Nanobody variants against a Micrococcales anti-anti-sigma factor

A helical phenylalanine was the most distinctive residue of the site on this target, an anti-anti-sigma factor from Micrococcales. In the starting complex, both the framework and the CDR3 loop of a 115-residue nanobody gathered around it. All structures and binding outcomes described here were computed, and none was measured in an experiment.

Target sequence: MHGVDSGAAAGAGSLHILVQRDELRIVLSGEIDASLTGEFNAAMNEATSSALPVTFDLRHVTFMDSFGVAFVSKIALAAPARPRLLHVPPTVKFLLEVTSTADLVEIVE

Starting nanobody: QLQLVESGGGLVQAGGSMRLSCAASRNIASMVVGWHRQAPGKQRELVAKIDGTRTDFADSVKGRFTISRDNTKNTVYLQMNSLKVEDTAVYYCAAFDRPVFRAYWGQGTQVTVSS

A model of the two together, with the target as the first chain:
């Protein structure tokens, strides 16, 4: 089989939350999939409890599946305003557009 | 697993027309197919997409570009009319396969519009 093996180390994703004065910043890196369910839940809890506007930084995202796209849409529905998405890789941008998630967010160019 | 090959690019004078082809290595009739472009120093942008019979276009190309597909040839076309210098870019074909939630990209074809 040519391609990425099934091991988590081959493209392990990460999610970091930075609580700033006027926004919640969510930094995603690597492969964004269901392996980050715990981190997704923590981010959701912070977003709902803080009621801060959300900014995603996607500069280092290399892959996103339906779990990742669903996470973005869930945050968008919970946040007080459309989340801002920074540095969106072309593949992620296409996924957001074809899943109609692009309407829920502001892609900053 | 899926290969996309763009063709039809080249040099064209402003006001001219050009048709790009995106040939797929297998059936893509059920996929969402998009044409994207990237000018030097700019972000890649979606210019047209086709999903079944539904089409959608970026504001910058509406009325000038059309998109169509020929499922018997596994090919999607971008017809570009009334070309402007600002249409100069590398054009990429991408396909999204909903059941497996996967996007595939071609390698791109250069379109250069000279004034």
């Amino acid at each position: 089989m040519h391609g990425v093996d099934s091991g988590a180390a081959a493209g392990a994703g990460s999610l970091h939350i930075l609580v700033q004065r006027d926004e919640l910043r969510i930094v995603l890196s690597g492969e964004i999939d269901a392996s980050l369910t715990g981190e997704f839940n923590a981010a959701m809890n912070e977003a709902t409890s803080s009621a801060l506007p959300v900014t995603f930084d996607l500069r280092h995202v290399t892959f996103m599946d339906s779990f990742g796209v669903a996470f973005v849409s869930k945050i968008a529905l919970a946040a007080p305003a459309r989340p801002r998405l920074l540095h969106v890789p072309p593949t992620v941008k296409f996924l957001l557009e074809v899943t109609s998630t692009a309407d829920l967010v502001e892609i900053v160019e | 697993q899926l290969q996309l090959v763009e063709s039809g690019g080249g040099l064209v004078q402003a006001g001219g027309s050009m048709r790009l082809s995106c040939a797929a290595s297998r059936n893509i009739a059920s996929m969402v197919v998009g044409w994207h472009r990237q000018a030097p120093g700019k972000q890649r942008e979606l210019v047209a997409k086709i999903d079944g019979t539904r089409t959608d276009f970026a504001d910058s190309v509406k009325g000038r570009f059309t998109i169509s597909r020929d499922n018997t040839k596994n090919t999607v076309y971008l017809q570009m009319n009334s070309l402007k210098v600002e249409d100069t870019a590398v054009y990429y074909c991408a396909a999204f396969d909903r059941p497996v939630f996967r996007a595939y990209w071609g390698q791109g074809t250069q379109v250069t519009v000279s004034s």

Numbering runs sequentially along each chain and follows no antibody scheme. The target's phenylalanine, F94, was contacted by binder residues H36, A94, F96, A103 and W105. Binder V32 and F96 lay against target V98, while binder F101 reached a neighbouring patch around target V69 and L95. Each mutation was made in the nanobody, on the parent sequence, meaning the best design up to that point.

When P to S at position 99 was introduced, the predicted complex was much tighter. Neither proline nor serine at this CDR3 position kept any lasting contact with the target, so the contacts did not explain the result. Proline restricts the backbone, and removing it may have let the loop settle more comfortably. This design became the parent sequence.

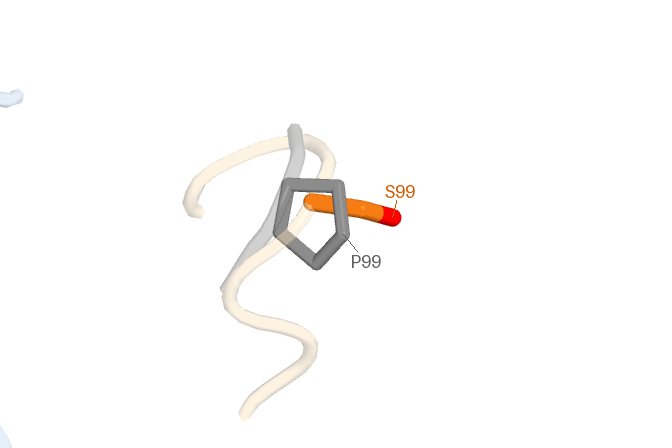
P to S at position 99, with the old side chain gray and the new one orange; target residues are blue in close-ups, but none is near enough to appear here. These views use one predicted model apiece and draw its polar contacts as dashes; the text follows the consensus of the predictions, so the two can differ.

The verdict on G to F at position 34 was sharply reduced predicted binding. This CDR1 glycine had only grazed target F94, and with phenylalanine the nanobody could not be placed reliably on the target. Glycine has no side chain, and there was probably no room for a ring in its place.

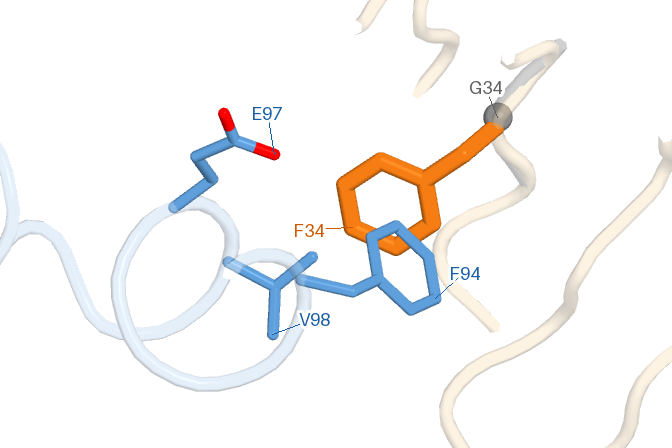
G to F at position 34, laid onto the parent's pose, with target F94, E97 and V98.

V to M at position 32 was a predicted loss for binding. Both side chains at this CDR1 position rested on target V98, so the partner was unchanged. Methionine is longer and more flexible than valine, and may have paid more to hold still against the same small hydrophobic surface.

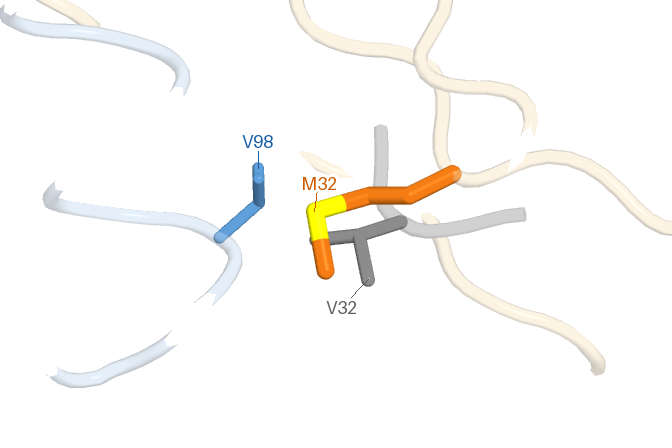
V to M at position 32, beside target V98.

Consider F to V at position 96. Relative to the parent sequence, the modelled affinity was greatly lowered. The CDR3 phenylalanine had spanned target F94, L95 and V98, whereas the valine design had no dependable bound arrangement. Valine is also hydrophobic, but was probably too short to cover this stretch of helix.

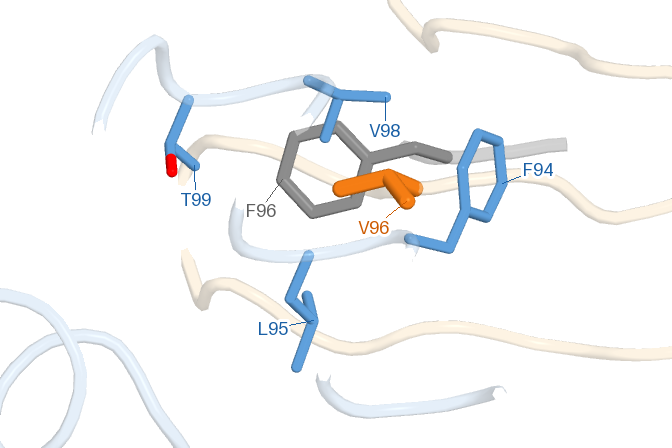
F to V at position 96, with target F94, L95, V98 and T99.

When F to L at position 101 was introduced, the computed complex was much weaker. The CDR3 ring had nestled among target D65, S66, V69, L95 and T99. With leucine the binding geometry was uncertain, which suggested that a smaller, branched hydrocarbon could not stand in for the broad face of the ring.

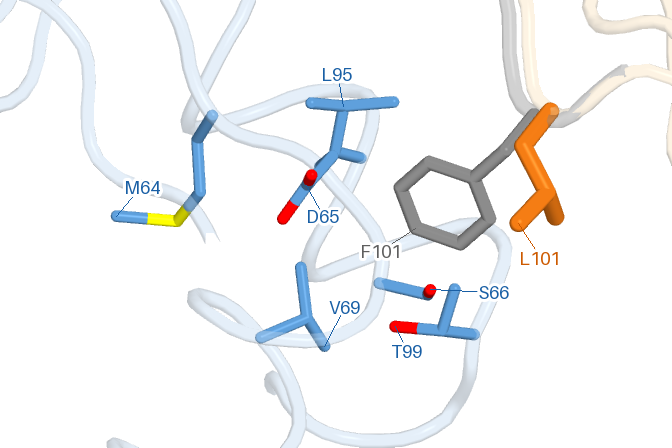
F to L at position 101, laid onto the parent's pose, with target residues including S66, V69 and L95.

For F to N at position 101, the verdict was a steep fall in predicted binding. No convincing complex emerged. Asparagine might seem a reasonable neighbour for the polar target residues D65 and S66, but its small amide was presumably a poor replacement for the ring against V69 and L95.

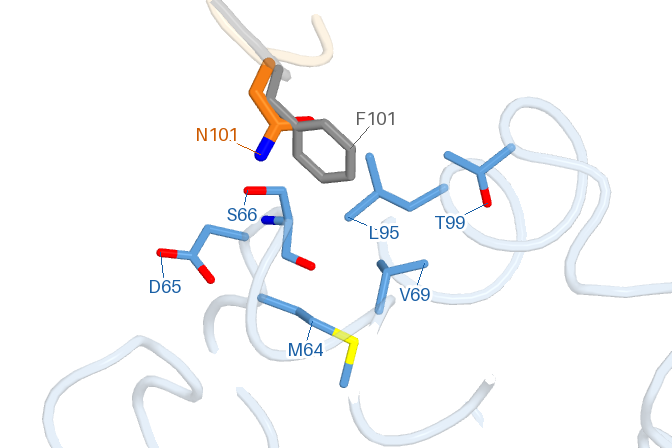
F to N at position 101, laid onto the parent's pose, near target D65, S66, V69 and L95.

A to L at position 103 was a loss for modelled binding. This CDR3 alanine had touched target F94, and leucine reached T91 as well. The surroundings shifted too: binder L46 gained contact with F94, binder F96 and W105 lost theirs, and a backbone hydrogen bond between binder R44 and target K93 disappeared. Leucine may have been bulky enough to disturb its neighbours at a cost greater than its added contact repaid.

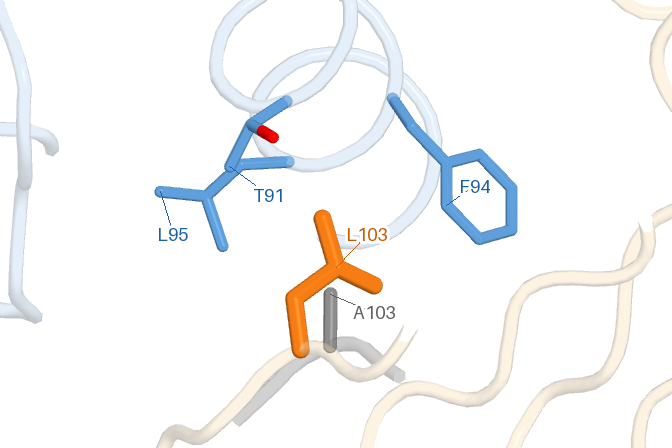
A to L at position 103, with target T91, F94 and L95.

Consider F to Y at position 101. The expected affinity fell far below that of the parent sequence, and the ring's former contacts gave way to an uncertain placement. Tyrosine differs only by a hydroxyl group. That group needs space and, if buried, a hydrogen-bond partner, and the patch around target V69 and L95 may have lacked one or both.

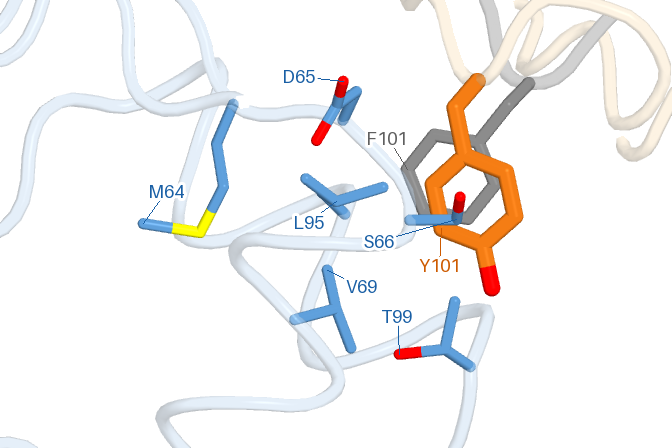
F to Y at position 101, among target M64, D65, S66, V69, L95 and T99.

With F to T at position 101 introduced, the predicted complex was far weaker. The nanobody had no well-defined position on the target. Short and partly polar, threonine probably could not bridge from target D65 and S66 across to L95 and T99 as phenylalanine had. The parent sequence still carried only the serine at 99.

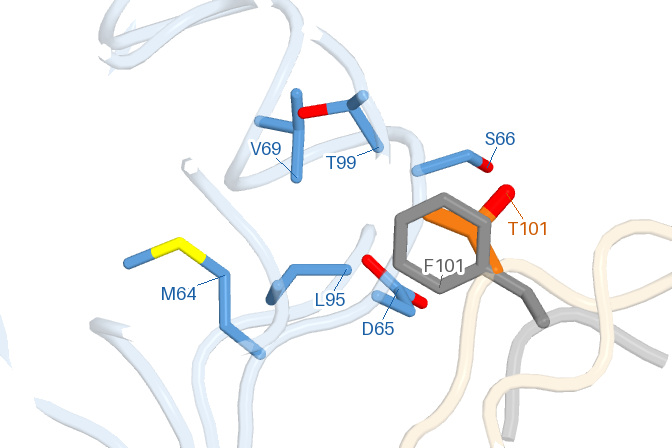
F to T at position 101, with target residues including D65, S66, L95 and T99.

The verdict on V to I at position 32 was improved predicted binding. Isoleucine leaned on target V98 just as valine had. It keeps valine's branch at the beta carbon, which limits its motion, and adds one carbon, so it plausibly filled the same contact more snugly without methionine's flexibility. I32 joined S99 in the parent sequence.

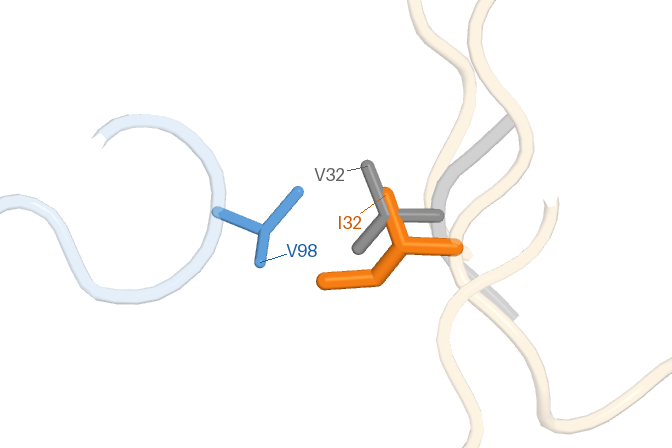
V to I at position 32, beside target V98.

F to Y at position 57 was essentially binding-neutral in the prediction. Neither residue at this CDR2 position engaged the target consistently, so the added hydroxyl presumably had little to help or hinder. The same chemical change had been costly at position 101, within the interface. The mutation was not carried forward.

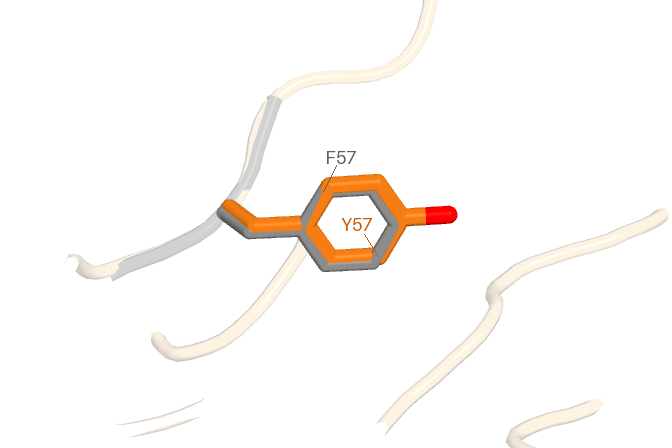
F to Y at position 57, with no target residue close enough to be drawn.

Consider F to W at position 101. Relative to the parent sequence, the computed affinity was greatly lowered. Yet tryptophan kept all of phenylalanine's partners, reached target F63 and formed a hydrogen bond to the backbone of target M64. These contacts did not account for the loss, although the larger ring may have fitted only with strain. Touching more of the target did not guarantee a better design.

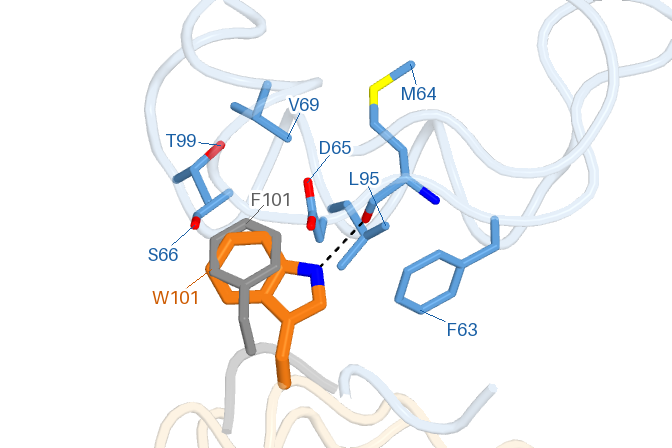
F to W at position 101, with target F63, M64, D65, S66, V69, L95 and T99.

When F to Y at position 96 was introduced, the modelled complex was much weaker. Phenylalanine had lain against target F94, L95 and V98, and the tyrosine design yielded no trustworthy structure of the complex. Those side chains are all nonpolar and would offer a hydroxyl little in exchange for the water it shed. Together with the valine result, this suggested a need for both reach and a nonpolar tip.

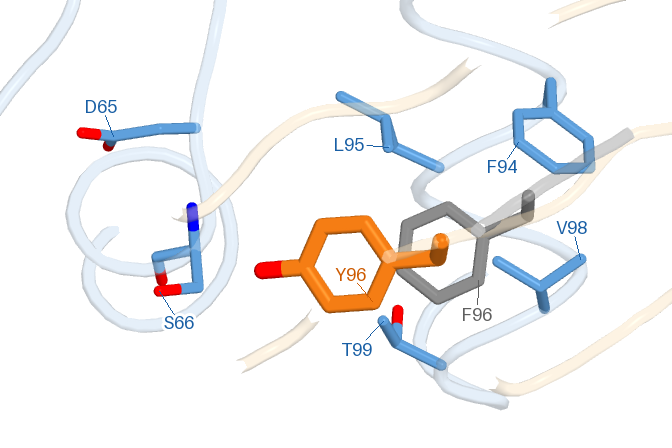
F to Y at position 96, with target D65, S66, F94, L95, V98 and T99.

The verdict on G to F at position 34, now made alongside I32, was greatly reduced predicted binding. Glycine's glancing contact with target F94 was again replaced by an unresolved binding mode. The nearby isoleucine had apparently done nothing to make room for the ring.

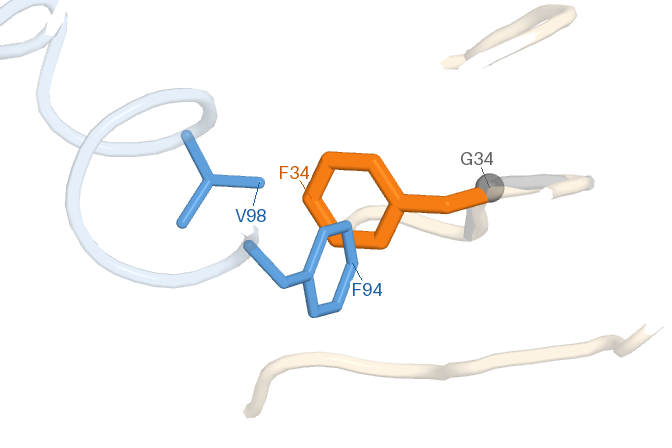
G to F at position 34, laid onto the pose of the I32 parent, with target F94 and V98.

I to F at position 32 was a computed loss for binding. The ring kept the contact with target V98 and extended to F94, but the extra reach brought no benefit. Since methionine had trailed valine and phenylalanine trailed isoleucine, the position seemed to suit a compact, beta-branched side chain. Isoleucine stayed.

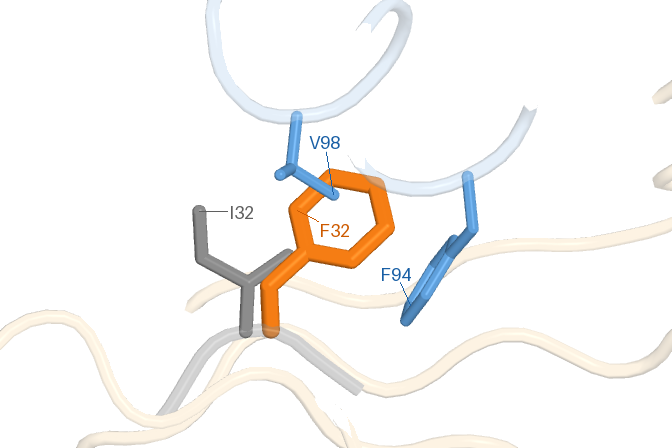
I to F at position 32, with target F94 and V98.

Consider A to V at position 103. Relative to the parent sequence, the predicted affinity was raised. Where alanine had met only target F94, valine also met T91 and L95. As in the leucine design, binder L46 gained contact with F94 while binder F96 and W105 lost it, so that rearrangement alone could not explain either outcome. Unlike leucine, valine reached L95 and left the hydrogen bond between binder R44 and target K93 intact, perhaps because its shorter shape filled the space without crowding. V103 entered the parent sequence.

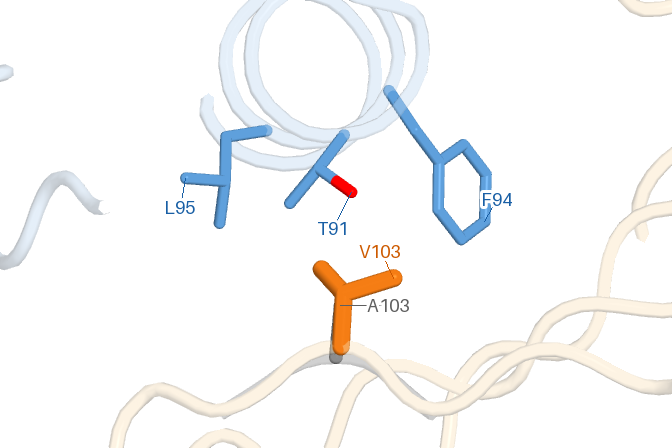
A to V at position 103, with target T91, F94 and L95.

When F to L at position 101 was introduced into this parent sequence, the predicted complex was far weaker. This time the nanobody could be placed, and leucine touched only target S66, giving up D65, V69, L95 and T99. That supported the inference that leucine could not span the patch, even with I32 and V103 present.

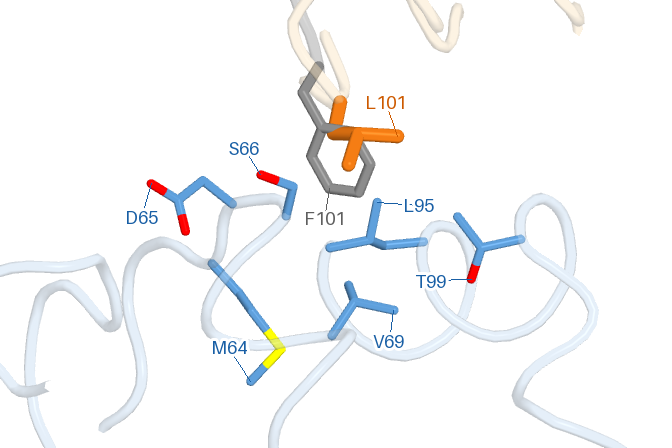
F to L at position 101 in the V103 parent, with target M64, D65, S66, V69, L95 and T99.

The best design overall combined P to S at position 99, V to I at position 32 and A to V at position 103. It was predicted to bind far better than the starting nanobody, and its interface was modelled with confidence.

Final nanobody: QLQLVESGGGLVQAGGSMRLSCAASRNIASMIVGWHRQAPGKQRELVAKIDGTRTDFADSVKGRFTISRDNTKNTVYLQMNSLKVEDTAVYYCAAFDRSVFRVYWGQGTQVTVSS

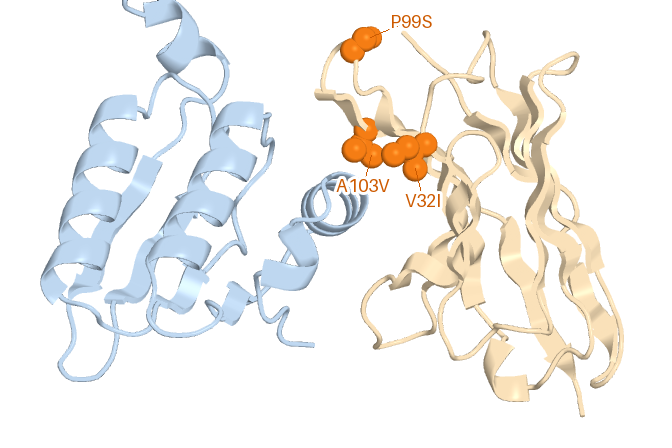
The whole final complex, with the target pale blue, the binder pale orange and the side chains that differ from the start as orange spheres.

What the predictions favored was closely fitted hydrophobic coverage of the target's helical surface from P90 to T99, together with the adjoining patch at D65, S66 and V69. Phenylalanines at binder positions 96 and 101 appeared to carry the interface, since every replacement tried was a large predicted loss. Around them, compact beta-branched residues did best, with isoleucine at 32 against target V98 and valine at 103 against target T91, F94 and L95. Glycine was preferred to phenylalanine at 34, and serine to proline at 99, despite having no direct contact. Binder H36, L46 and A94 also lined target F94, while binder Q43, R44 and W105 extended the interface, the last with a hydrogen bond to target T91, but these positions were never varied.

The changes to avoid, according to the predictions, were a ring at 34, a flexible or aromatic side chain at 32, a residue as large as leucine at 103, a smaller or more polar residue at 96 or 101, and a larger ring at 101.